# A helical minibinder against Pigmentiphaga cytochrome c

The starting design was a 65-residue minibinder that laid two helices across a surface formed mostly by loops of its target, cytochrome c from Pigmentiphaga.

Target sequence: MMFKPLIALFALAIPYAAQAQESGASLYQKNCLACHQAKGQGIPGAFPALAGSAFVAGDRTELLATILKGRGGMPAFAGSMNDEQIAAVATYLRDDWNGKAGPVQSAQVAAVRKGGNAVQYSQSQARPNN

Starting binder: MKSKEEQIEILEGIADQYVGLMRMRIDILRYRNDLSGEERAEKFAALVIIANSYGETKEEIEALQ

Predicted starting complex, target first:
């Protein structure tokens, strides 16, 4: 006669259905375009340009850390995009709008993600180190 | 009836208002450390909506030129 309510097993199975063929351009459209605009020109006074950007063309580690952890009003993408997706969009930004500054590989994203694993993605609204 | 130049001027003013609204939310997200994760997500969602509206306004201006 004992009917025990089952504890809802929180089986958060993150779908493994990776978007293996999704381009950096498509990822930009879905994740970045609203704020950084269609040609990466940004919104003066609100969001910086990603086209013609020395920051985007510069150190890959700095760019990837910003995408993973967020910055100010930009959200963290560590929890919503995998390493291949972040590599694709970072490569798109560097190659299409910044003079072929060079590709980003998923292994480089993984290395930065591993180095930053102490920072919760929900808390990445401000840079921890300025 | 408004000329194209007057319509563009009105739309540019609307775009400037969207920038002001975005700036307020960006400052909140950047400098407030007392917001919950849910509150931050709500502010960001509003920010995205305003940014989309700004983009549409700029497209409308371009179409008048």
């Amino acid at each position: 006669m004992m009917f025990k309510p089952l504890i809802a097993l929180f089986a958060l199975a993150i779908p493994y259905a990776a978007q293996a063929q999704e381009s950096g351009a498509s990822l930009y459209q879905k994740n970045c375009l609203a704020c950084h605009q269609a040609k990466g020109q940004g919104i003066p006074g609100a969001f910086p340009a990603l086209a013609g950007s020395a920051f985007v063309a510069g150190d890959r580690t700095e760019l990837l850390a910003t995408i993973l952890k967020g910055r100010g009003g930009m959200p963290a993408f560590a929890g919503s995009m995998n390493d291949e997706q972040i590599a694709a969009v970072a490569t798109y930004l560097r190659d299409d709008w910044n003079g072929k500054a060079g590709p980003v590989q998923s292994a480089q994203v993984a290395a930065v993600r591993k180095g930053g694993n102490a920072v919760q993605y929900s808390q990445s609204q401000a840079r921890p180190n300025n | 009836m408004k000329s194209k130049e007057e319509q563009i001027e009105i739309l540019e003013g609307i775009a400037d208002q969207y920038v002001g609204l975005m700036r307020m939310r960006i400052d909140i997200l950047r400098y407030r450390n007392d917001l919950s994760g849910e509150e931050r997500a709500e502010k960001f969602a509003a920010l995205v909506i305003i940014a989309n509206s700004y983009g549409e306004t700029k497209e409308e201006i371009e179409a008048l030129q």

On binder helix 1, Val19 and Arg23 rested against target Gly45, with Arg23 hydrogen bonding to its backbone. Binder Met22 and Ile26 covered target Ala46 and Phe47, the methionine also reaching target Ile43, while binder Leu29 met target Gly73. On helix 2, Phe44 lay against target Pro75, Leu47 against target Phe47, Ala51 against target Cys35, and Tyr54 against target Gln37 and Ile43.

Every structure here was modeled, and every binding outcome is a prediction from those models, not a measurement. Each mutant was made from the best binder so far, called the incumbent, so mutated residues always belong to the binder.

## The hydrophobic center and its surroundings

The mutant carrying Ile26 to Met and Arg40 to Lys, set against the incumbent, was a weaker predicted binder. Met26 kept target Phe47 but exchanged target Ala46 for Gly73, while neither side chain at position 40 made steady contact. A flexible methionine may have fitted less snugly, although the mutations were not separated.

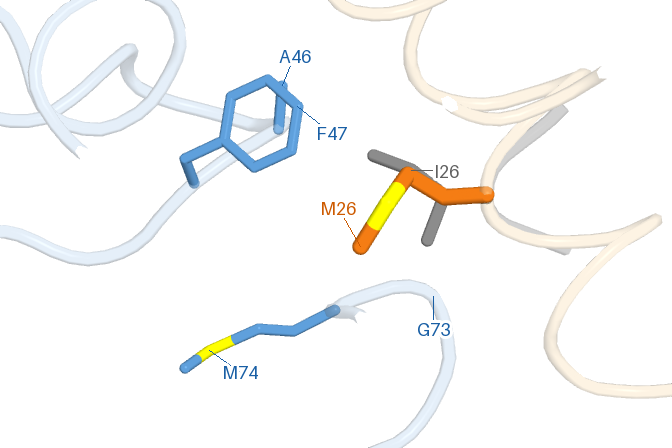
Ile26 to Met, with the old side chain in gray, the new one in orange, and target Ala46, Phe47, Gly73 and Met74 in blue. Only one of the repeated predictions is pictured each time, with dashes for its possible hydrogen bonds; the discussion ignores those that don't recur across predictions.

For Phe44 to Ile, the prediction was a large setback. The phenylalanine had leaned on target Pro75, and without it the binder could not be placed with confidence. Aromatic faces stack well on proline rings, an arrangement that the shorter, branched isoleucine probably could not reproduce.

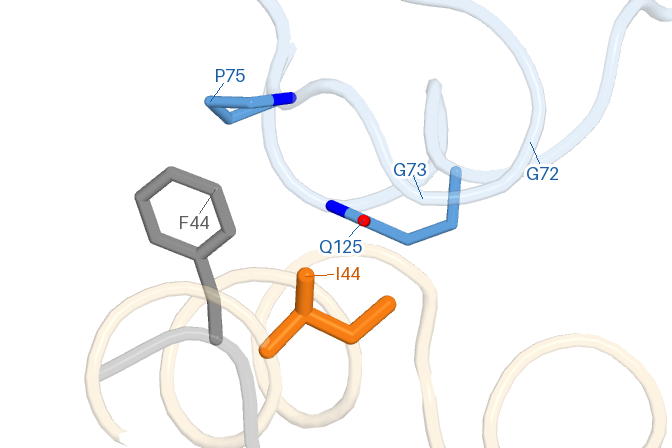
Phe44 to Ile, laid onto the earlier pose near target Gly72, Gly73 and Pro75.

With Gln17 to Glu, Ile26 to Leu and Gly55 to Ala, predicted affinity stayed about where it was. Leu26 retained target Ala46 and Phe47 and added Gly73. Position 17 remained off the interface, and position 55 still only grazed target Gln37. Elsewhere, binder Phe44 replaced Ala51 against target Cys35, and binder Tyr54 lost target Gln37. Gains and losses may have canceled, and the starting design was retained.

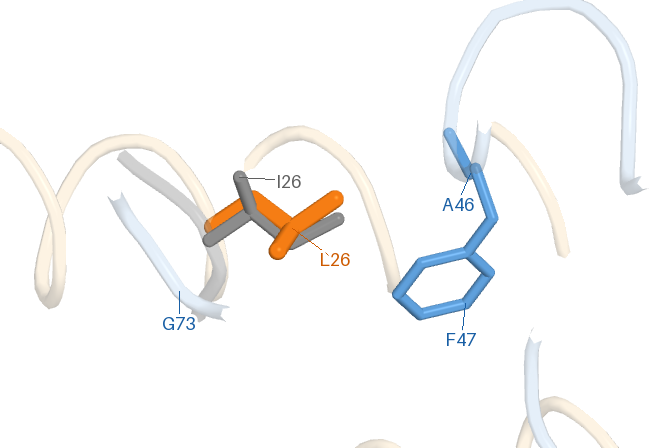
Ile26 to Leu beside target Ala46, Phe47 and Gly73.

The mutant combining Met22 to Asp and Arg30 to Ser was predicted to bind far more weakly than the incumbent. No reliable binding mode emerged. Met22 had nestled among target Ile43, Ala46 and Phe47, whereas Arg30 had only brushed target Gly72. Placing a carboxylate against a nonpolar patch was thus the likelier cause, though it was not tested alone.

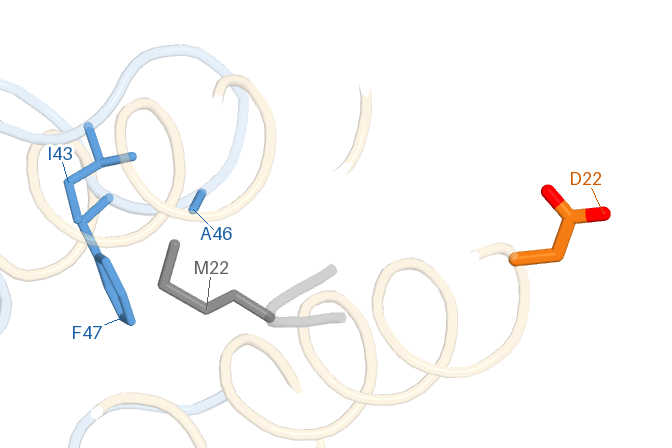
Met22 to Asp, laid onto the earlier pose among target Ile43, Ala46 and Phe47.

Arg40 to Pro amounted to a large predicted setback. The arginine had no steady target contact to lose, yet the mutant's placement became uncertain. Proline lacks the amide hydrogen used in helical hydrogen bonding, so it may have distorted helix 2 one turn before binder Phe44.

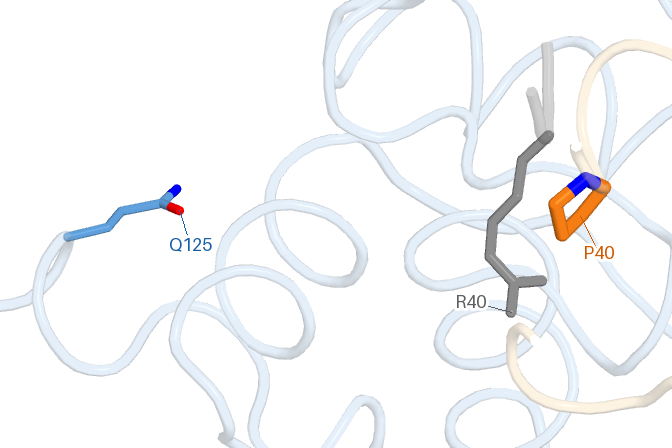
Arg40 to Pro, shown with target Gln125.

## The edges near target Gln37 and Gly73

With Lys2 to Leu and Gly55 to Thr, predicted affinity rose. Position 2, in a loop, made no steady contact before or after. Thr55, however, formed a hydrogen bond with target Gln37, which the glycine had scarcely reached. A hydroxyl suits a glutamine amide, and this bond plausibly outweighed the lost contacts of binder Ala51 with target Cys35 and binder Tyr54 with target Gln37. Both mutations were carried forward.

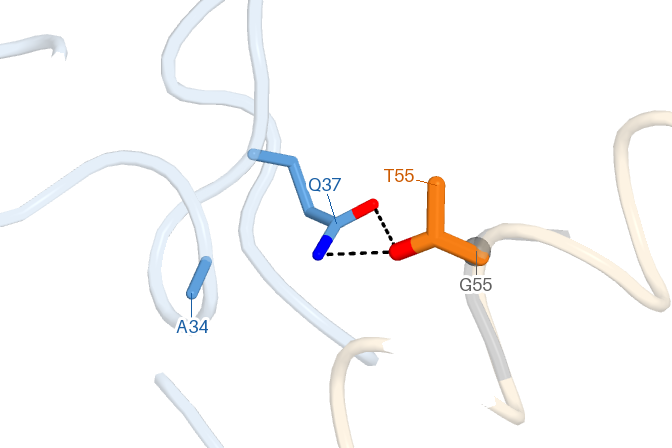
Gly55 to Thr near target Ala34 and Gln37, with the old binder laid onto the new pose.

The Leu29 to Trp mutant, compared with this new incumbent, was a far weaker predicted binder. Tryptophan still met target Gly73, but binder Arg30 no longer lay against target Gly72. Glycines offer little beyond backbone, and the bulky indole may have held the helix away from them.

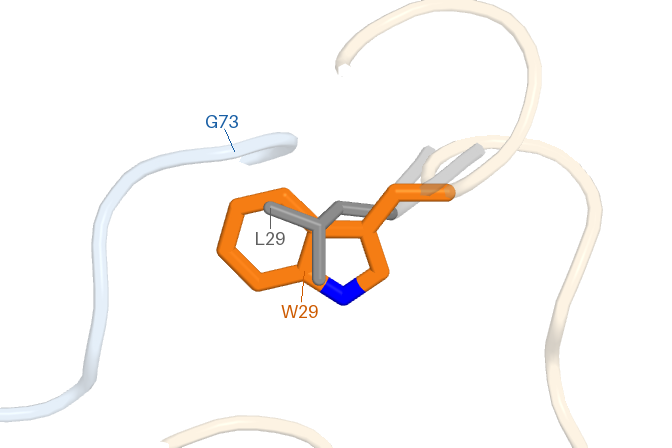
Leu29 to Trp beside target Gly73, with the old binder laid onto the new pose.

For Ile28 to Glu, Ser53 to Leu and Thr55 to Ala, the computed result was a setback. Positions 28 and 53 had no steady target partners in either form. Ala55 gave up the hydrogen bond to target Gln37 for a marginal contact, suggesting that the hydroxyl mattered.

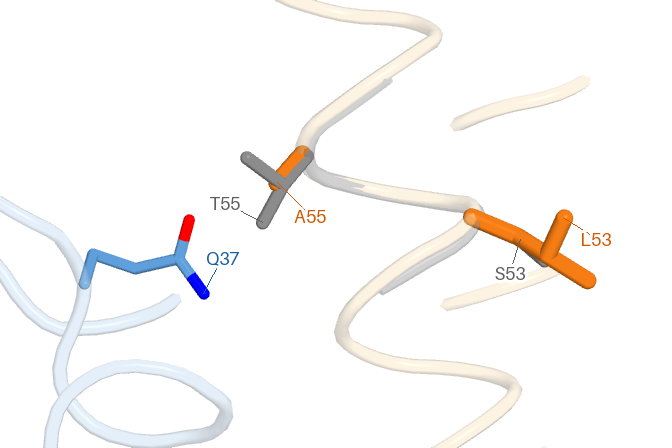
Thr55 to Ala and Ser53 to Leu, shown with target Gln37 and the old binder laid onto the new pose.

With Ala45 to Glu and Thr55 to Ala, modeled affinity fell. Binder position 45 stayed clear of the target, while the bond to target Gln37 again disappeared, making the shared mutation the natural suspect.

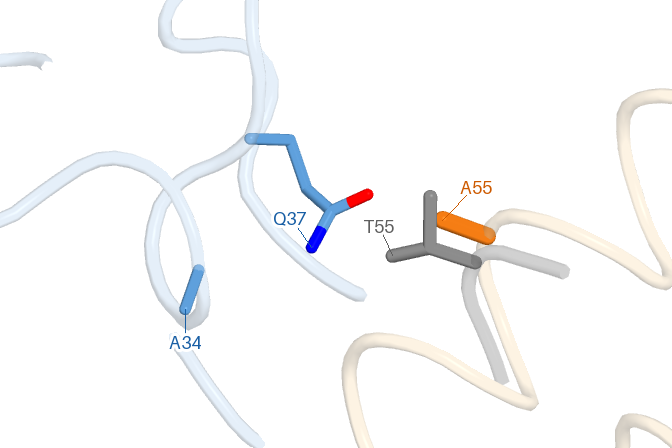
Thr55 to Ala near target Ala34 and Gln37.

The mutant bearing Arg23 to Tyr, Leu29 to Ile and Phe44 to Tyr was expected to bind far more weakly than the incumbent. The original residues had met target Gly45, Gly73 and Pro75, respectively, but the mutant had no dependable orientation. Losing the arginine's hydrogen bond or crowding a hydroxyl near the proline could have contributed, and no single mutation could be blamed.

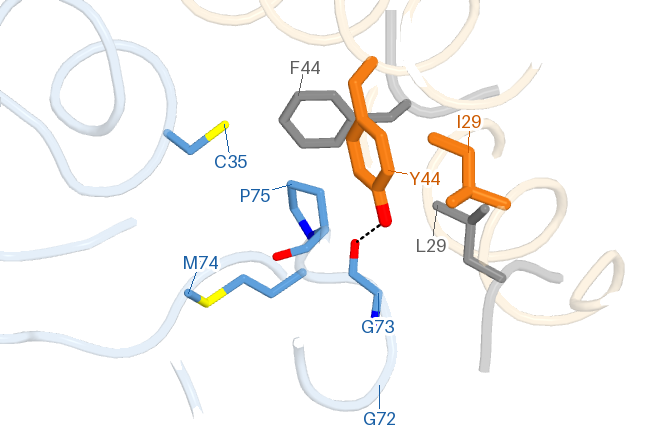
Phe44 to Tyr and Leu29 to Ile, with target Cys35 and Gly72 through Pro75.

Thr55 to Ala on its own was a predicted setback. The hydrogen bond to target Gln37 once more dwindled to a faint contact. This mutant isolated the effect: replacing the threonine was enough to weaken modeled binding, most likely because alanine has no polar group to offer.

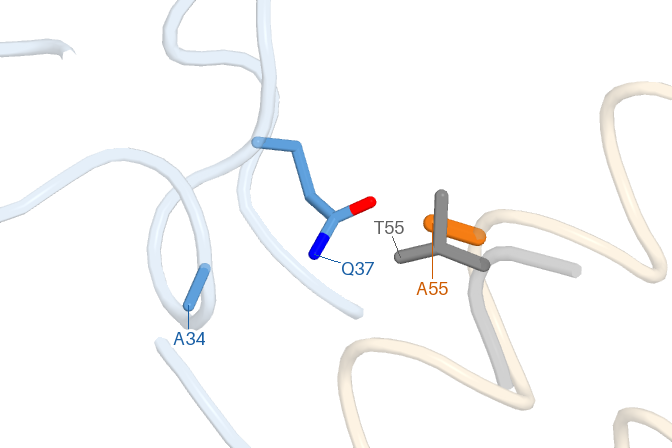
Thr55 to Ala, shown with target Ala34 and Gln37.

With Gly20 to Glu and Thr55 to Ala, expected affinity dropped. Position 20 did not steadily engage the target with either residue, and the missing bond to target Gln37 could account for the decline without any effect of the glutamate.

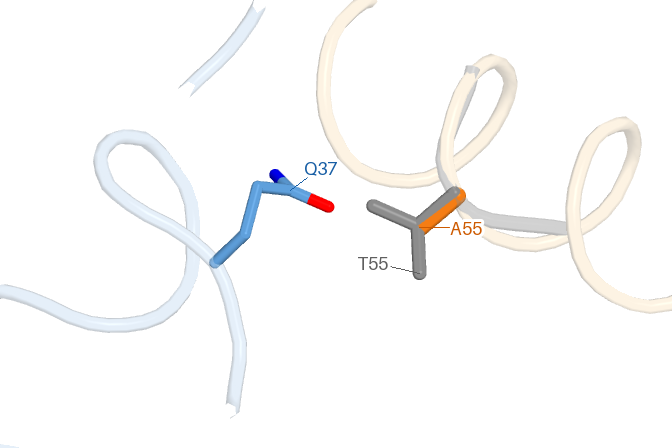
Thr55 to Ala beside target Gln37, with the old binder laid onto the new pose.

The Ala51 to Ser mutant was a weaker predicted binder than the incumbent. Alanine had lightly touched target Ala34, Ile43 and Phe47, whereas serine hydrogen bonded to the backbone of target Ala34. A hydroxyl must shed water to enter an interface, and in these nonpolar surroundings the new bond may not have repaid that cost.

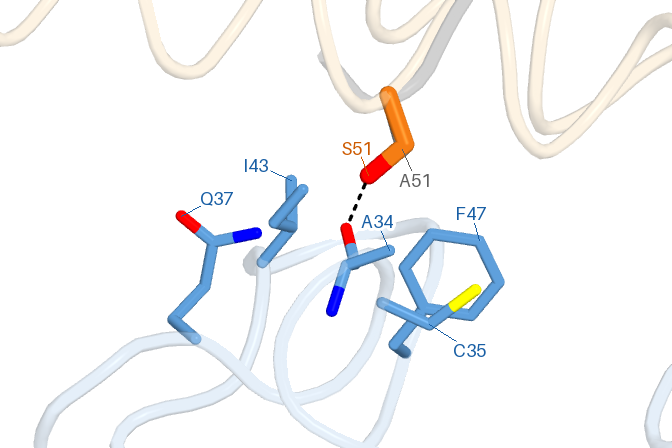
Ala51 to Ser among target Ala34, Cys35, Gln37, Ile43 and Phe47.

## Helix surfaces bordering the interface

For Glu12 to Lys, Ile28 to Glu and Lys43 to Arg, the prediction was an improvement. None of these positions contacted the target steadily, before or after. Nevertheless, binder Phe44 gained target Gly73 and Met74, and binder Leu47 also reached target Gly73. The mutations may have altered how the helices settled against that loop, though their separate contributions remained unknown. All three passed into the incumbent.

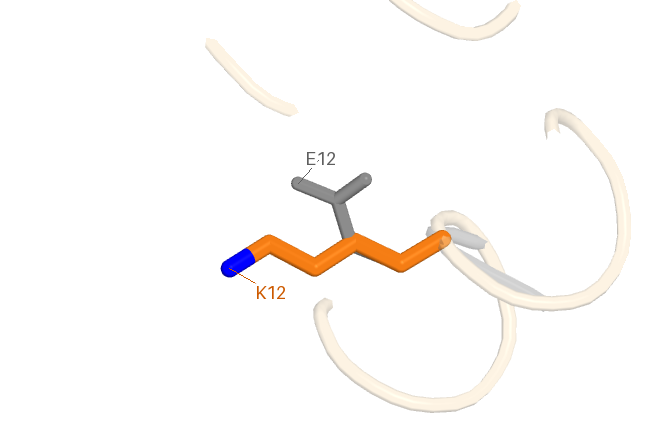
Glu12 to Lys, with the old binder laid onto the new pose and no target residue near enough to draw.

With Arg25 to Ile, computed affinity rose, and the mutation was kept. Neither side chain had a steady partner on the target, so the contacts did not explain the gain.

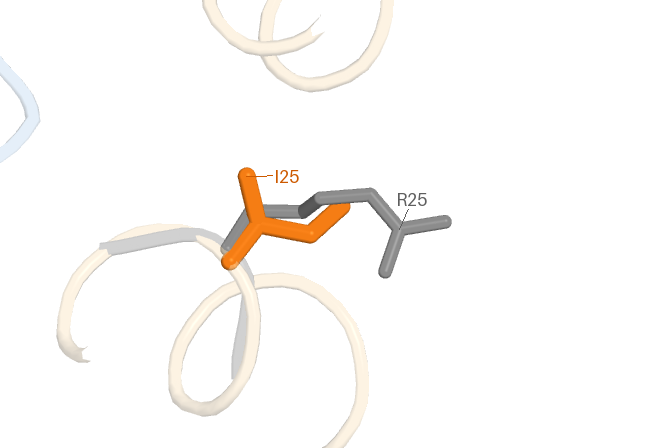
Arg25 to Ile, with the old binder laid onto the new pose and no target residue within drawing range.

## The contact face of helix 2

The mutant combining Leu35 to His, Ala51 to Trp and Thr55 to His, set against the incumbent, was a far weaker predicted binder. The models gave no trustworthy arrangement. Binder Leu35 had lacked steady contact, but Ala51 had sat close to target Ala34, Cys35, Gln37 and Ile43, probably leaving too little room for tryptophan. Replacing the hydrogen-bonded threonine may have added to the damage.

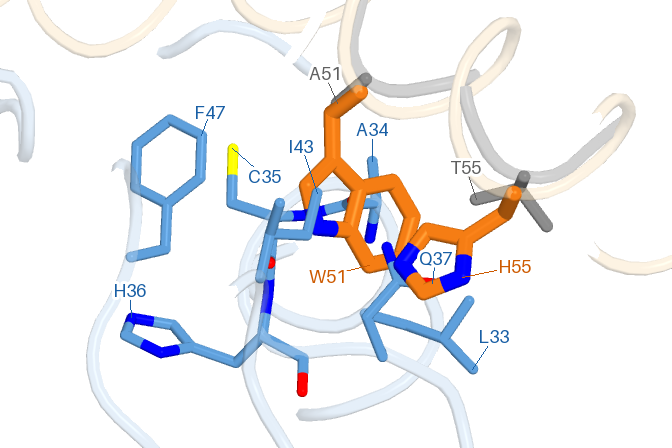
Ala51 to Trp and Thr55 to His, laid onto the earlier pose near target Ala34, Cys35, Gln37 and Ile43.

Ile26 to Leu, Arg40 to Phe and Leu47 to Asn together made a predicted setback. Leu26 preserved its position's contacts, Phe40 reached target Gly73 and Pro75, and binder Leu29 gained target Gly73. However, Asn47 kept only target Phe47, losing Gly73, and binder Phe44 lost target Gly73 and Met74. Since Leu26 had appeared in a neutral mutant, likelier causes were a polar amide facing the target's aromatic ring or competition between the two binder phenylalanines.

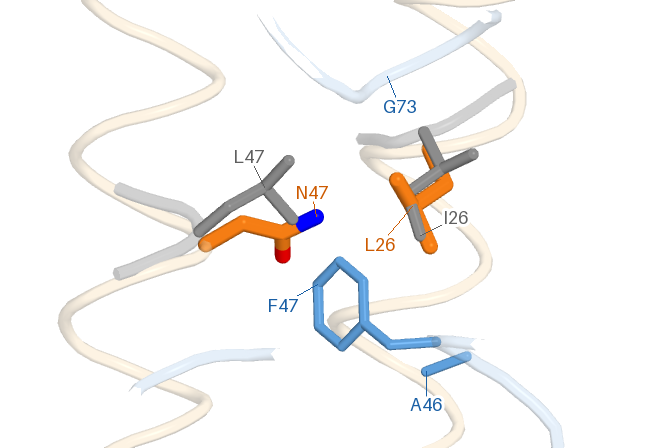
Ile26 to Leu and Leu47 to Asn beside target Ala46, Phe47 and Gly73.

## The interface as a whole

The best design carried Lys2 to Leu, Glu12 to Lys, Arg25 to Ile, Ile28 to Glu, Lys43 to Arg and Gly55 to Thr. Its interface was modeled confidently, and its predicted binding was far better than that of the starting design.

Final binder: MLSKEEQIEILKGIADQYVGLMRMIIDELRYRNDLSGEERAERFAALVIIANSYTETKEEIEALQ

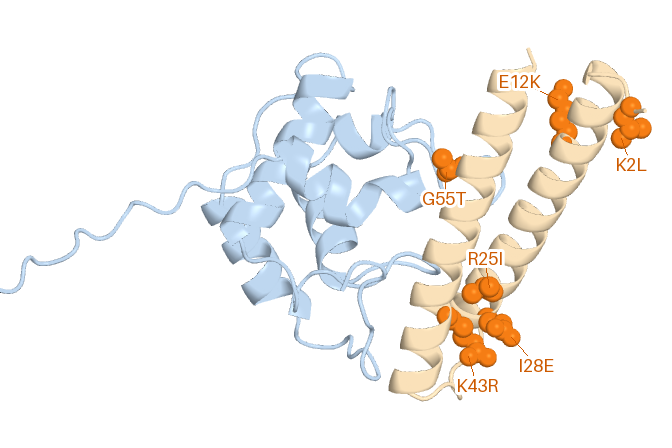
The final complex, with the target in pale blue, the binder in pale orange, and side chains differing from the start as orange spheres.

The predictions favored a nonpolar center, with binder Met22, Ile26 and Leu47 around target Phe47, and binder Phe44 presenting an aromatic ring to target Gly73, Met74 and Pro75. Around it, the best binder kept Val19 and Arg23 against target Gly45, Arg30 against target Gly72, and Tyr54 against target Ile43. The clearest polar preference was for threonine at binder position 55, hydrogen bonded to target Gln37. Mutations outside the contact face also helped, for less certain reasons.

The predictions favored keeping binder position 51 small and nonpolar, and disfavored tryptophan at 29, proline at 40, isoleucine at 44 and alanine at 55. Combined mutants further suggested avoiding charged or polar side chains at binder positions 22 and 47, where the target offered a hydrophobic surface.